A phenylalanine sat in a loop of the target, between an aspartate and an arginine, offering an aromatic ring amid charged neighbors. The target was a NIPSNAP protein from Pseudomonadota, possibly a single domain of it.

Target sequence: MPGYVRLKRGLQGREKTFSLLRNGQLIHYYMTHVYRVEPADCRVDFRHGIRFGGNSVIYDHRTYICRPGTIKKHMKLYEEHGWSVQSRHLGKPLLYGAVETGDVNSYVHIWVFESAADRAAKRAALQADPDWQAYLAKSAEAGYLIKQENKILVPAPFFEG

The starting minibinder, 84 residues long: MSKDEKLLVPLTVQGVPLIMVVQGDEAYIFDAATERGLLLYRDGRVIRNEEADKVPSPDLREVVDLLANNPELVEQMMEEARAA

That phenylalanine was the target's F46. All structures and binding outcomes here were predicted from modeled interfaces, not measured. The starting design could not be placed reliably on the target.

## Step 1: Positions 35 and 80

Introducing E to R at position 35 and E to M at position 80 left predicted affinity about unchanged, and neither was kept. The variant did settle into a pose, with R35 against target I50 and F52 and M80 against target F18 and M31, but these contacts brought no clear advantage.

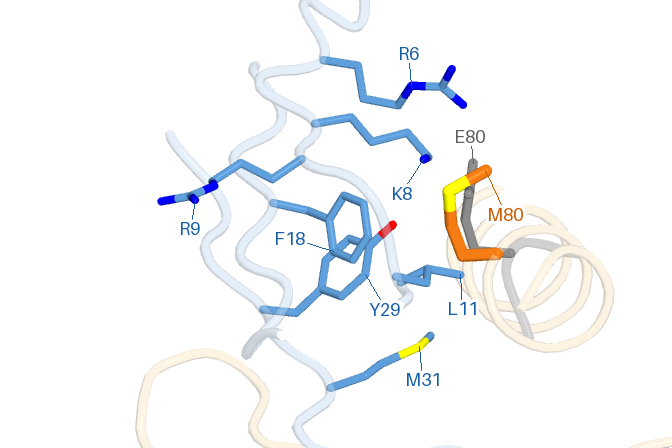
E to M at position 80 near target F18 and M31, with the old side chain gray, the new one orange and target residues blue. Only one of the repeated predictions is pictured each time, with dashes for its possible hydrogen bonds; some don't hold up in repeat predictions, and the text doesn't count them.

## Step 2: Positions 11, 73 and 77

For L to I at position 11, L to V at position 73 and M to F at position 77, the predicted effect on binding was essentially null. Trading hydrophobic shapes in strand 1 and helix 3 left the placement uncertain.

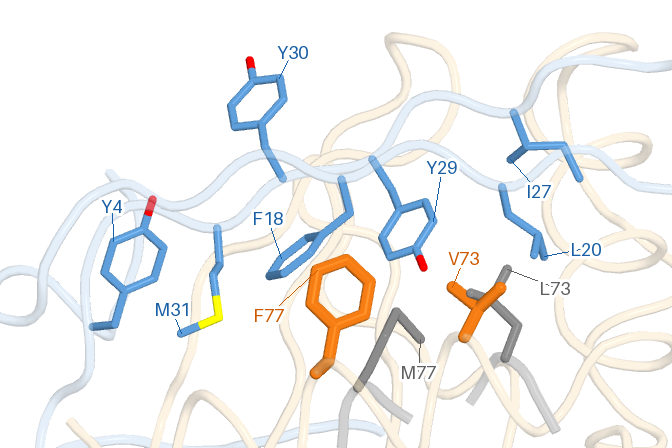
M to F at position 77 and L to V at position 73, near target F18, L20 and Y29.

## Step 3: Positions 6 and 19

The variant with K to I at position 6 and I to L at position 19 roughly maintained its predicted affinity. These changes in the first two strands yielded no dependable interface to interpret.

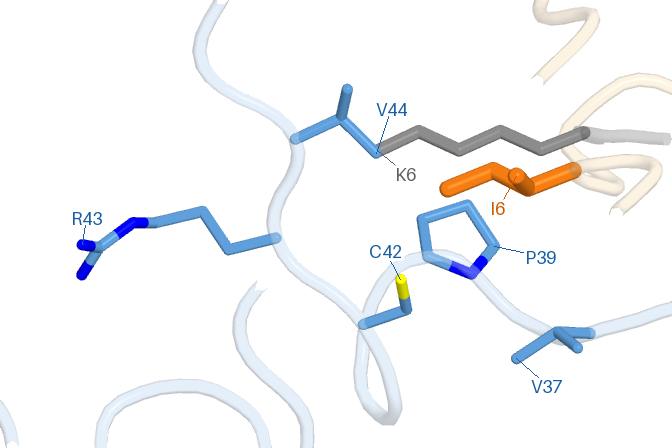
K to I at position 6, near target V37, P39 and C42.

## Step 4: Positions 9 and 72

Introducing V to T at position 9 and E to D at position 72 made little difference to modeled affinity. A hydroxyl on strand 1 and a shorter acid on helix 3 left the pose unresolved.

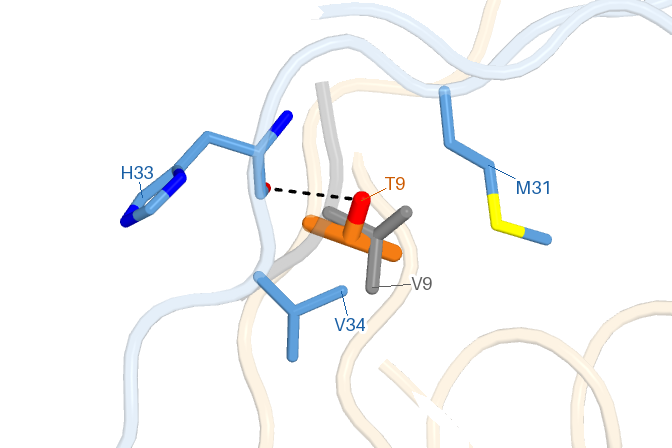
V to T at position 9, near target M31, H33 and V34.

## Step 5: Positions 8 and 20

The predicted effect of L to W at position 8 with M to R at position 20 was unfavorable. Added bulk and charge may have disturbed the binder's sheet, though no trustworthy contacts showed why.

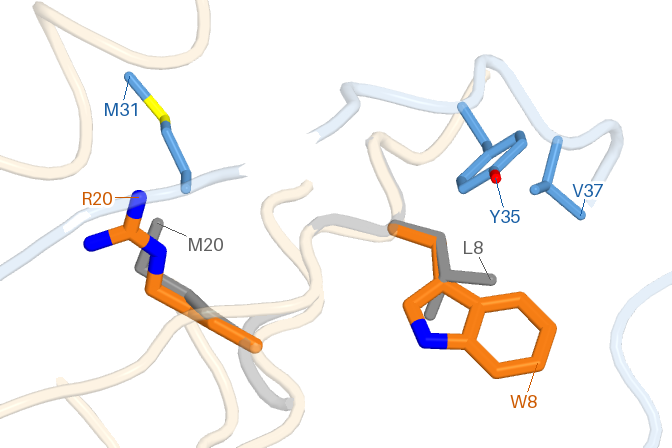
L to W at position 8 and M to R at position 20 near target M31, Y35 and V37, with the old binder overlaid on the new pose.

## Step 6: Positions 11, 13 and 49

With L to K at position 11, V to A at position 13 and N to I at position 49, predicted affinity decreased. Strand 1 lost hydrophobic surface, a possible cause that the uncertain pose could not confirm. The starting sequence remained the best design so far.

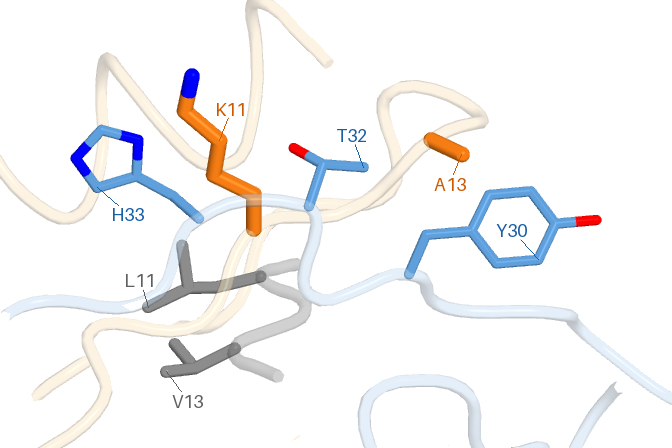
L to K at position 11 and V to A at position 13 near target Y30, T32 and H33, with the old binder overlaid on the new pose.

## Step 7: Positions 49 and 66

Introducing N to H at position 49 and L to D at position 66 increased predicted affinity, and both were carried forward. The binder now had a defined pose. Its loop residue H49 lay against target F46 and hydrogen-bonded to that residue's backbone, while D66 on helix 2 touched target L20 and formed a salt bridge with target R22. That charge pairing, impossible for leucine, plausibly helped locate the helix, although the changes were not separated.

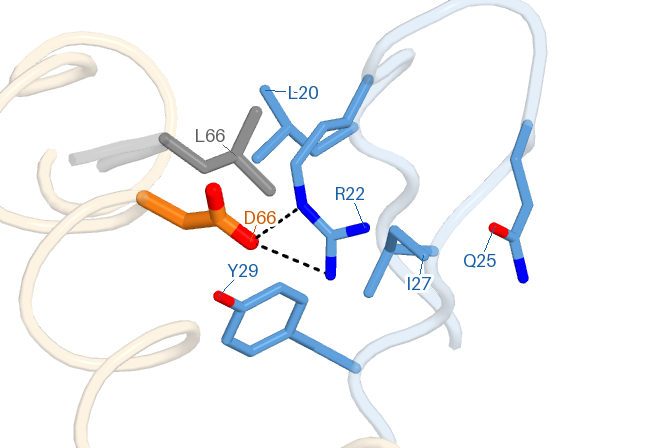
L to D at position 66, near target L20 and R22.

## Step 8: Positions 11 and 19

The computed effect of L to I at position 11 with I to W at position 19 was favorable, and both were kept. I11 retained leucine's contact with target M31 and added target Y29. On strand 2, isoleucine had only grazed target I50 and F52, whereas the broad tryptophan ring rested against both. Either improvement in hydrophobic packing could have contributed.

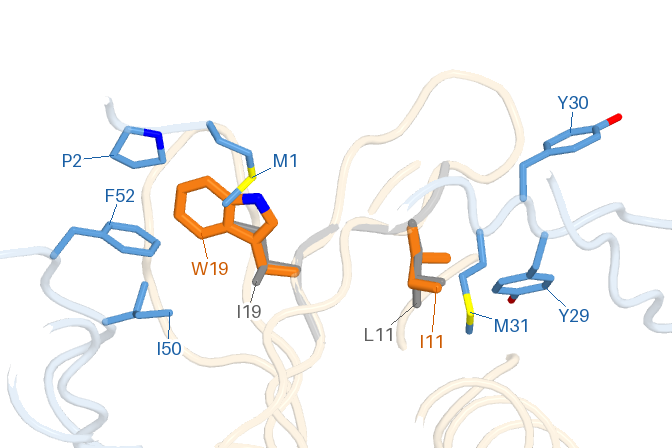
I to W at position 19 and L to I at position 11, with target Y29, M31, I50 and F52.

## Step 9: Positions 8 and 39

The variant with L to Q at position 8 and L to M at position 39 lost predicted affinity. Q8 kept the backbone hydrogen bond to target Y35 but left target M1 and F52 for V37 and C42, and binder W19 lost target I50 and F52. Position 39 stayed marginal, so the polar glutamine had probably unsettled a hydrophobic cluster.

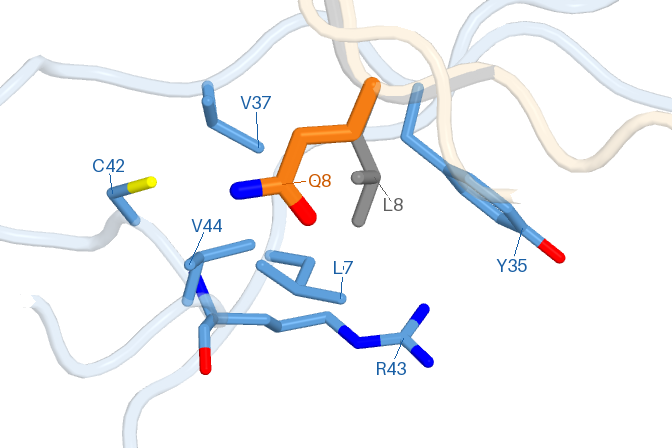
L to Q at position 8 near target Y35, V37 and C42, with the old binder overlaid on the new pose.

## Step 10: Positions 5, 35 and 62

Introducing E to K at position 5, E to L at position 35 and E to Y at position 62 sharply decreased predicted affinity, and the pose became unreliable. E5 and E62 had formed salt bridges with target R36 and R22, respectively, and E35 had lain against target I50. Removing both bridges while putting a lysine near an arginine was a likely cause.

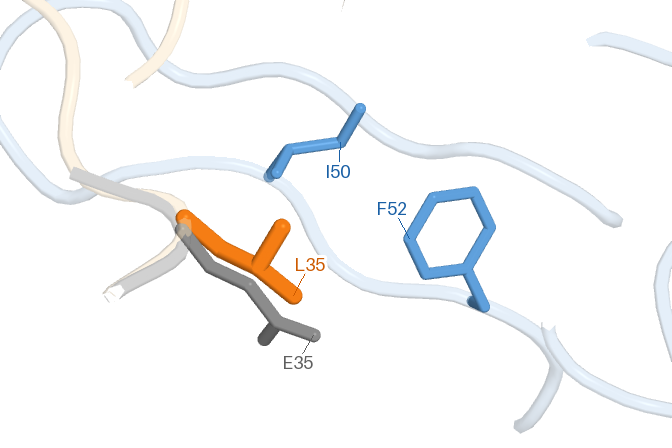
E to L at position 35 near target I50 and F52, with the variant overlaid on the earlier pose.

## Step 11: Positions 10 and 56

For P to V at position 10 with P to L at position 56, the predicted effect was about null. Valine supplied the amide hydrogen that proline lacks and made backbone hydrogen bonds with target T32 and H33, but lost the packing against target Y35, perhaps an even trade. Neither residue at 56 engaged the target consistently.

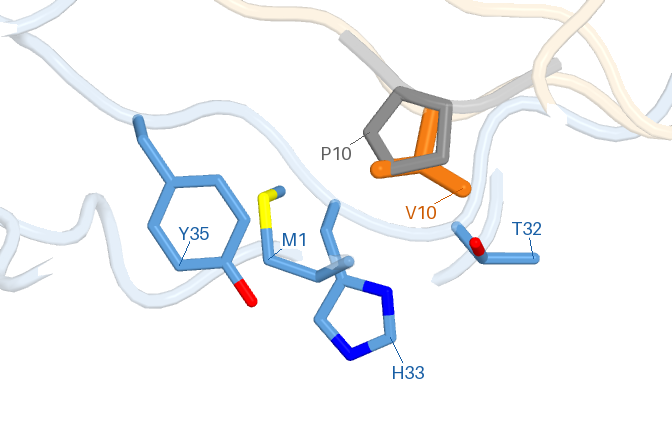
P to V at position 10, near target T32, H33 and Y35.

## Step 12: Positions 6 and 10

With K to V at position 6 and P to V at position 10, modeled affinity was roughly maintained. V6 preserved the backbone pairing with target V37 but lost lysine's hydrogen bond to the backbone of target C42, while V10 behaved as before. Strand pairing may have mattered more here than either side chain. The step 8 variant remained the best design so far.

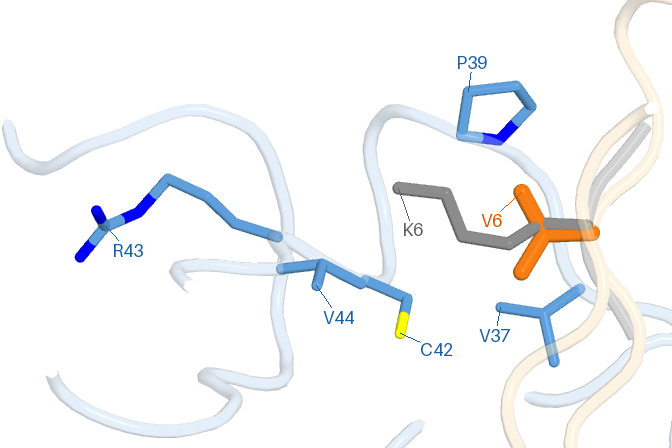
K to V at position 6, near target V37, P39 and C42.

## Step 13: Positions 30, 37 and 49

Introducing F to L at position 30, G to A at position 37 and H to N at position 49 greatly increased predicted affinity, and all three were kept. L30 covered target V44, G49 and I50 as phenylalanine had, while the new methyl of A37 met target F46, which glycine had scarcely reached. The restored N49 gave up target R47 but held F46, and binder Y28 gained target D45. A closer fit around this loop seemed likely, though no single change could be credited.

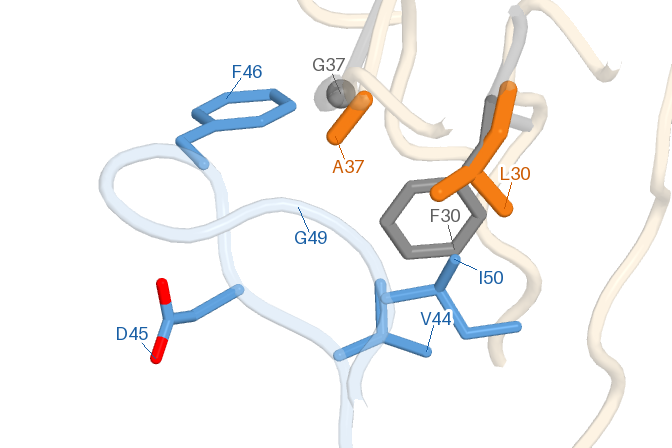
F to L at position 30 and G to A at position 37, near target V44, F46 and I50.

## Step 14: Positions 35, 40 and 62

The predicted effect of E to D at position 35, L to F at position 40 and E to D at position 62 was near null, and none was kept. D35 still paired with target I50, and F40 still met target F46. The shorter D62 touched target R22 without a salt bridge, suggesting that this bridge was dispensable while binder D66 remained.

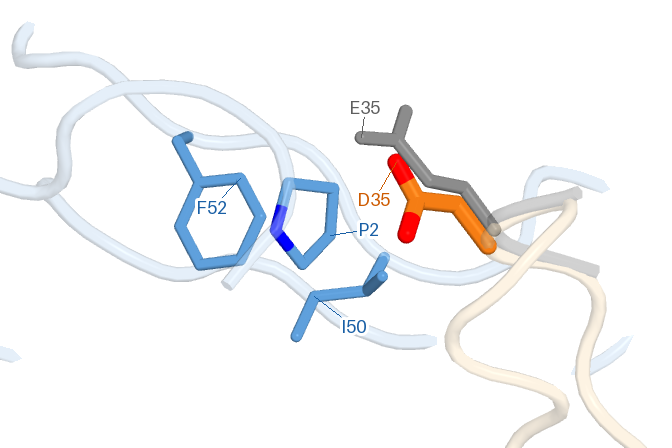
E to D at position 35, near target I50 and F52.

## Step 15: Positions 5 and 37

With E to L at position 5 and A to N at position 37, predicted affinity fell steeply. L5 still touched target R36 but could not pair with its charge, and N37 put a larger, polar group against target F46. Either could have caused the loss.

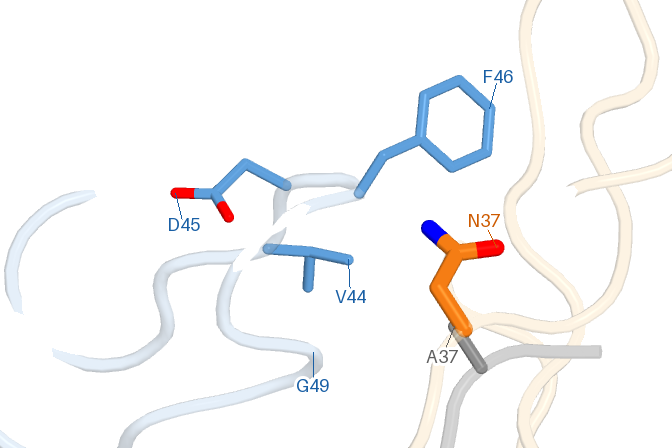
A to N at position 37, near target F46 and G49.

## Step 16: Positions 30, 40 and 70

Introducing L to S at position 30, L to M at position 40 and N to F at position 70 greatly decreased computed affinity. The small, polar S30 kept target I50 but lost V44 and G49. M40 retained target F46, and F70 added target R22 to its L20 contact. Thinner packing at 30 was a plausible cause, though F70 may also have disturbed R22, which lost its hydrogen bond from binder Q14.

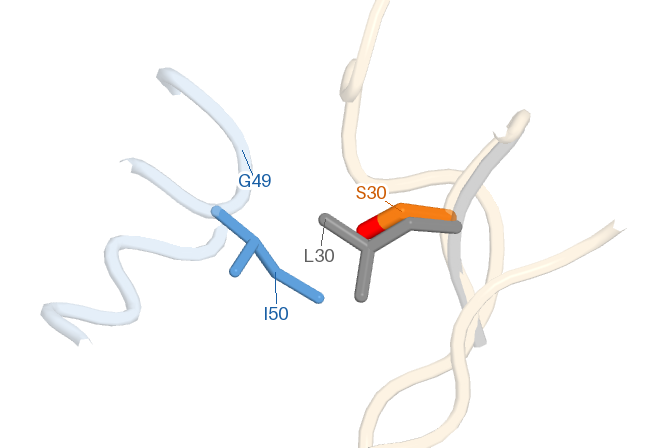
L to S at position 30 near target G49 and I50, with the old binder overlaid on the new pose.

## Step 17: Positions 6 and 66

The predicted effect of K to V at position 6 with D to L at position 66 was strongly unfavorable. L66 met target I27 instead of L20, and target R22 lost its salt bridges to binder D66 and E62 and its hydrogen bond to Q14. Since V6 kept its backbone pairing and had been tolerated in step 12, losing the aspartate was the likelier cause.

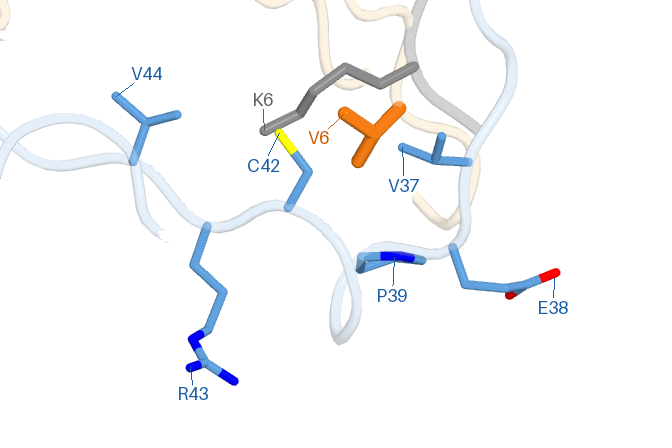
K to V at position 6, beside target V37, P39 and C42.

## Step 18: Positions 39 and 63

The variant with L to Q at position 39 and V to I at position 63 had about the same predicted affinity and was not kept. Before and after, these positions only brushed target F46 and Y29, respectively, which probably explained their tolerance.

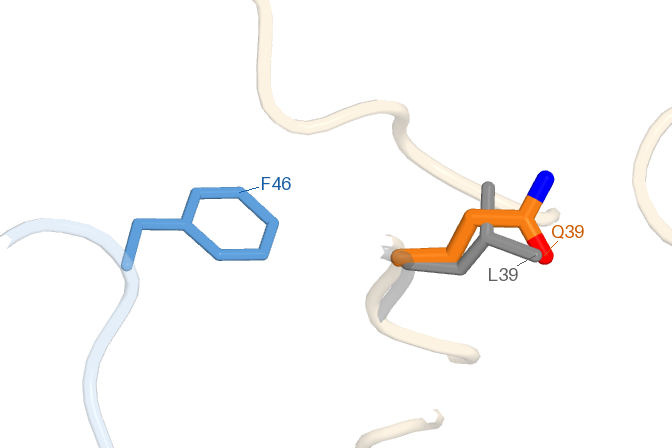
L to Q at position 39 near target F46, with the old binder overlaid on the new pose.

## The final design and the target's preferences

The best design overall came from step 13: MSKDEKLLVPITVQGVPLWMVVQGDEAYILDAATERALLLYRDGRVIRNEEADKVPSPDLREVVDDLANNPELVEQMMEEARAA

It differed from the start by I11, W19, L30, A37 and D66, and had a confidently modeled interface with far better predicted binding.

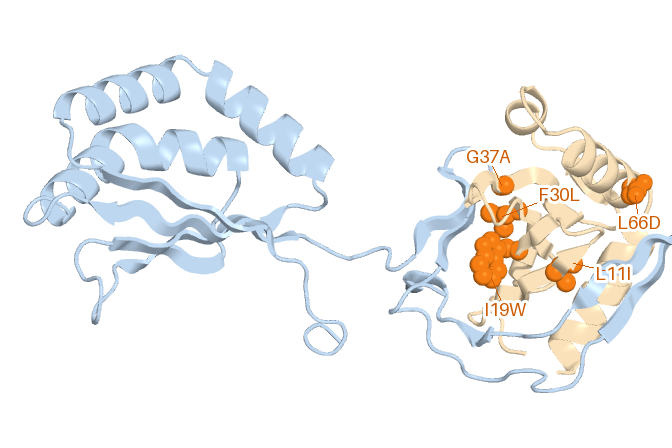
The final complex, with the target pale blue, the binder pale orange and side chains differing from the start as orange spheres.

The predictions favored a first strand whose positions 6, 8 and 12 paired with the backbone of target V37, Y35 and Y30, with aliphatic side chains at 8 and 11. Alongside it, binder L73 and M77 covered the hydrophobic patch around target F18 and Y29. For the target stretch from V44 to F52, the favored combination was leucine at 30, alanine at 37, a hydrophobic residue at 40 and asparagine at 49, the last three meeting F46. Tryptophan at 19 accompanied a gain, although it was not among the final contacts.

The predictions also favored acids facing the target's arginines, especially D66 at R22 and probably E5 at R36. Positions 6, 10, 39 and 63 tolerated some variation. The changes to avoid, all inferred from combined variants, were removing those two acids and placing polar side chains at 8, 30 or 37.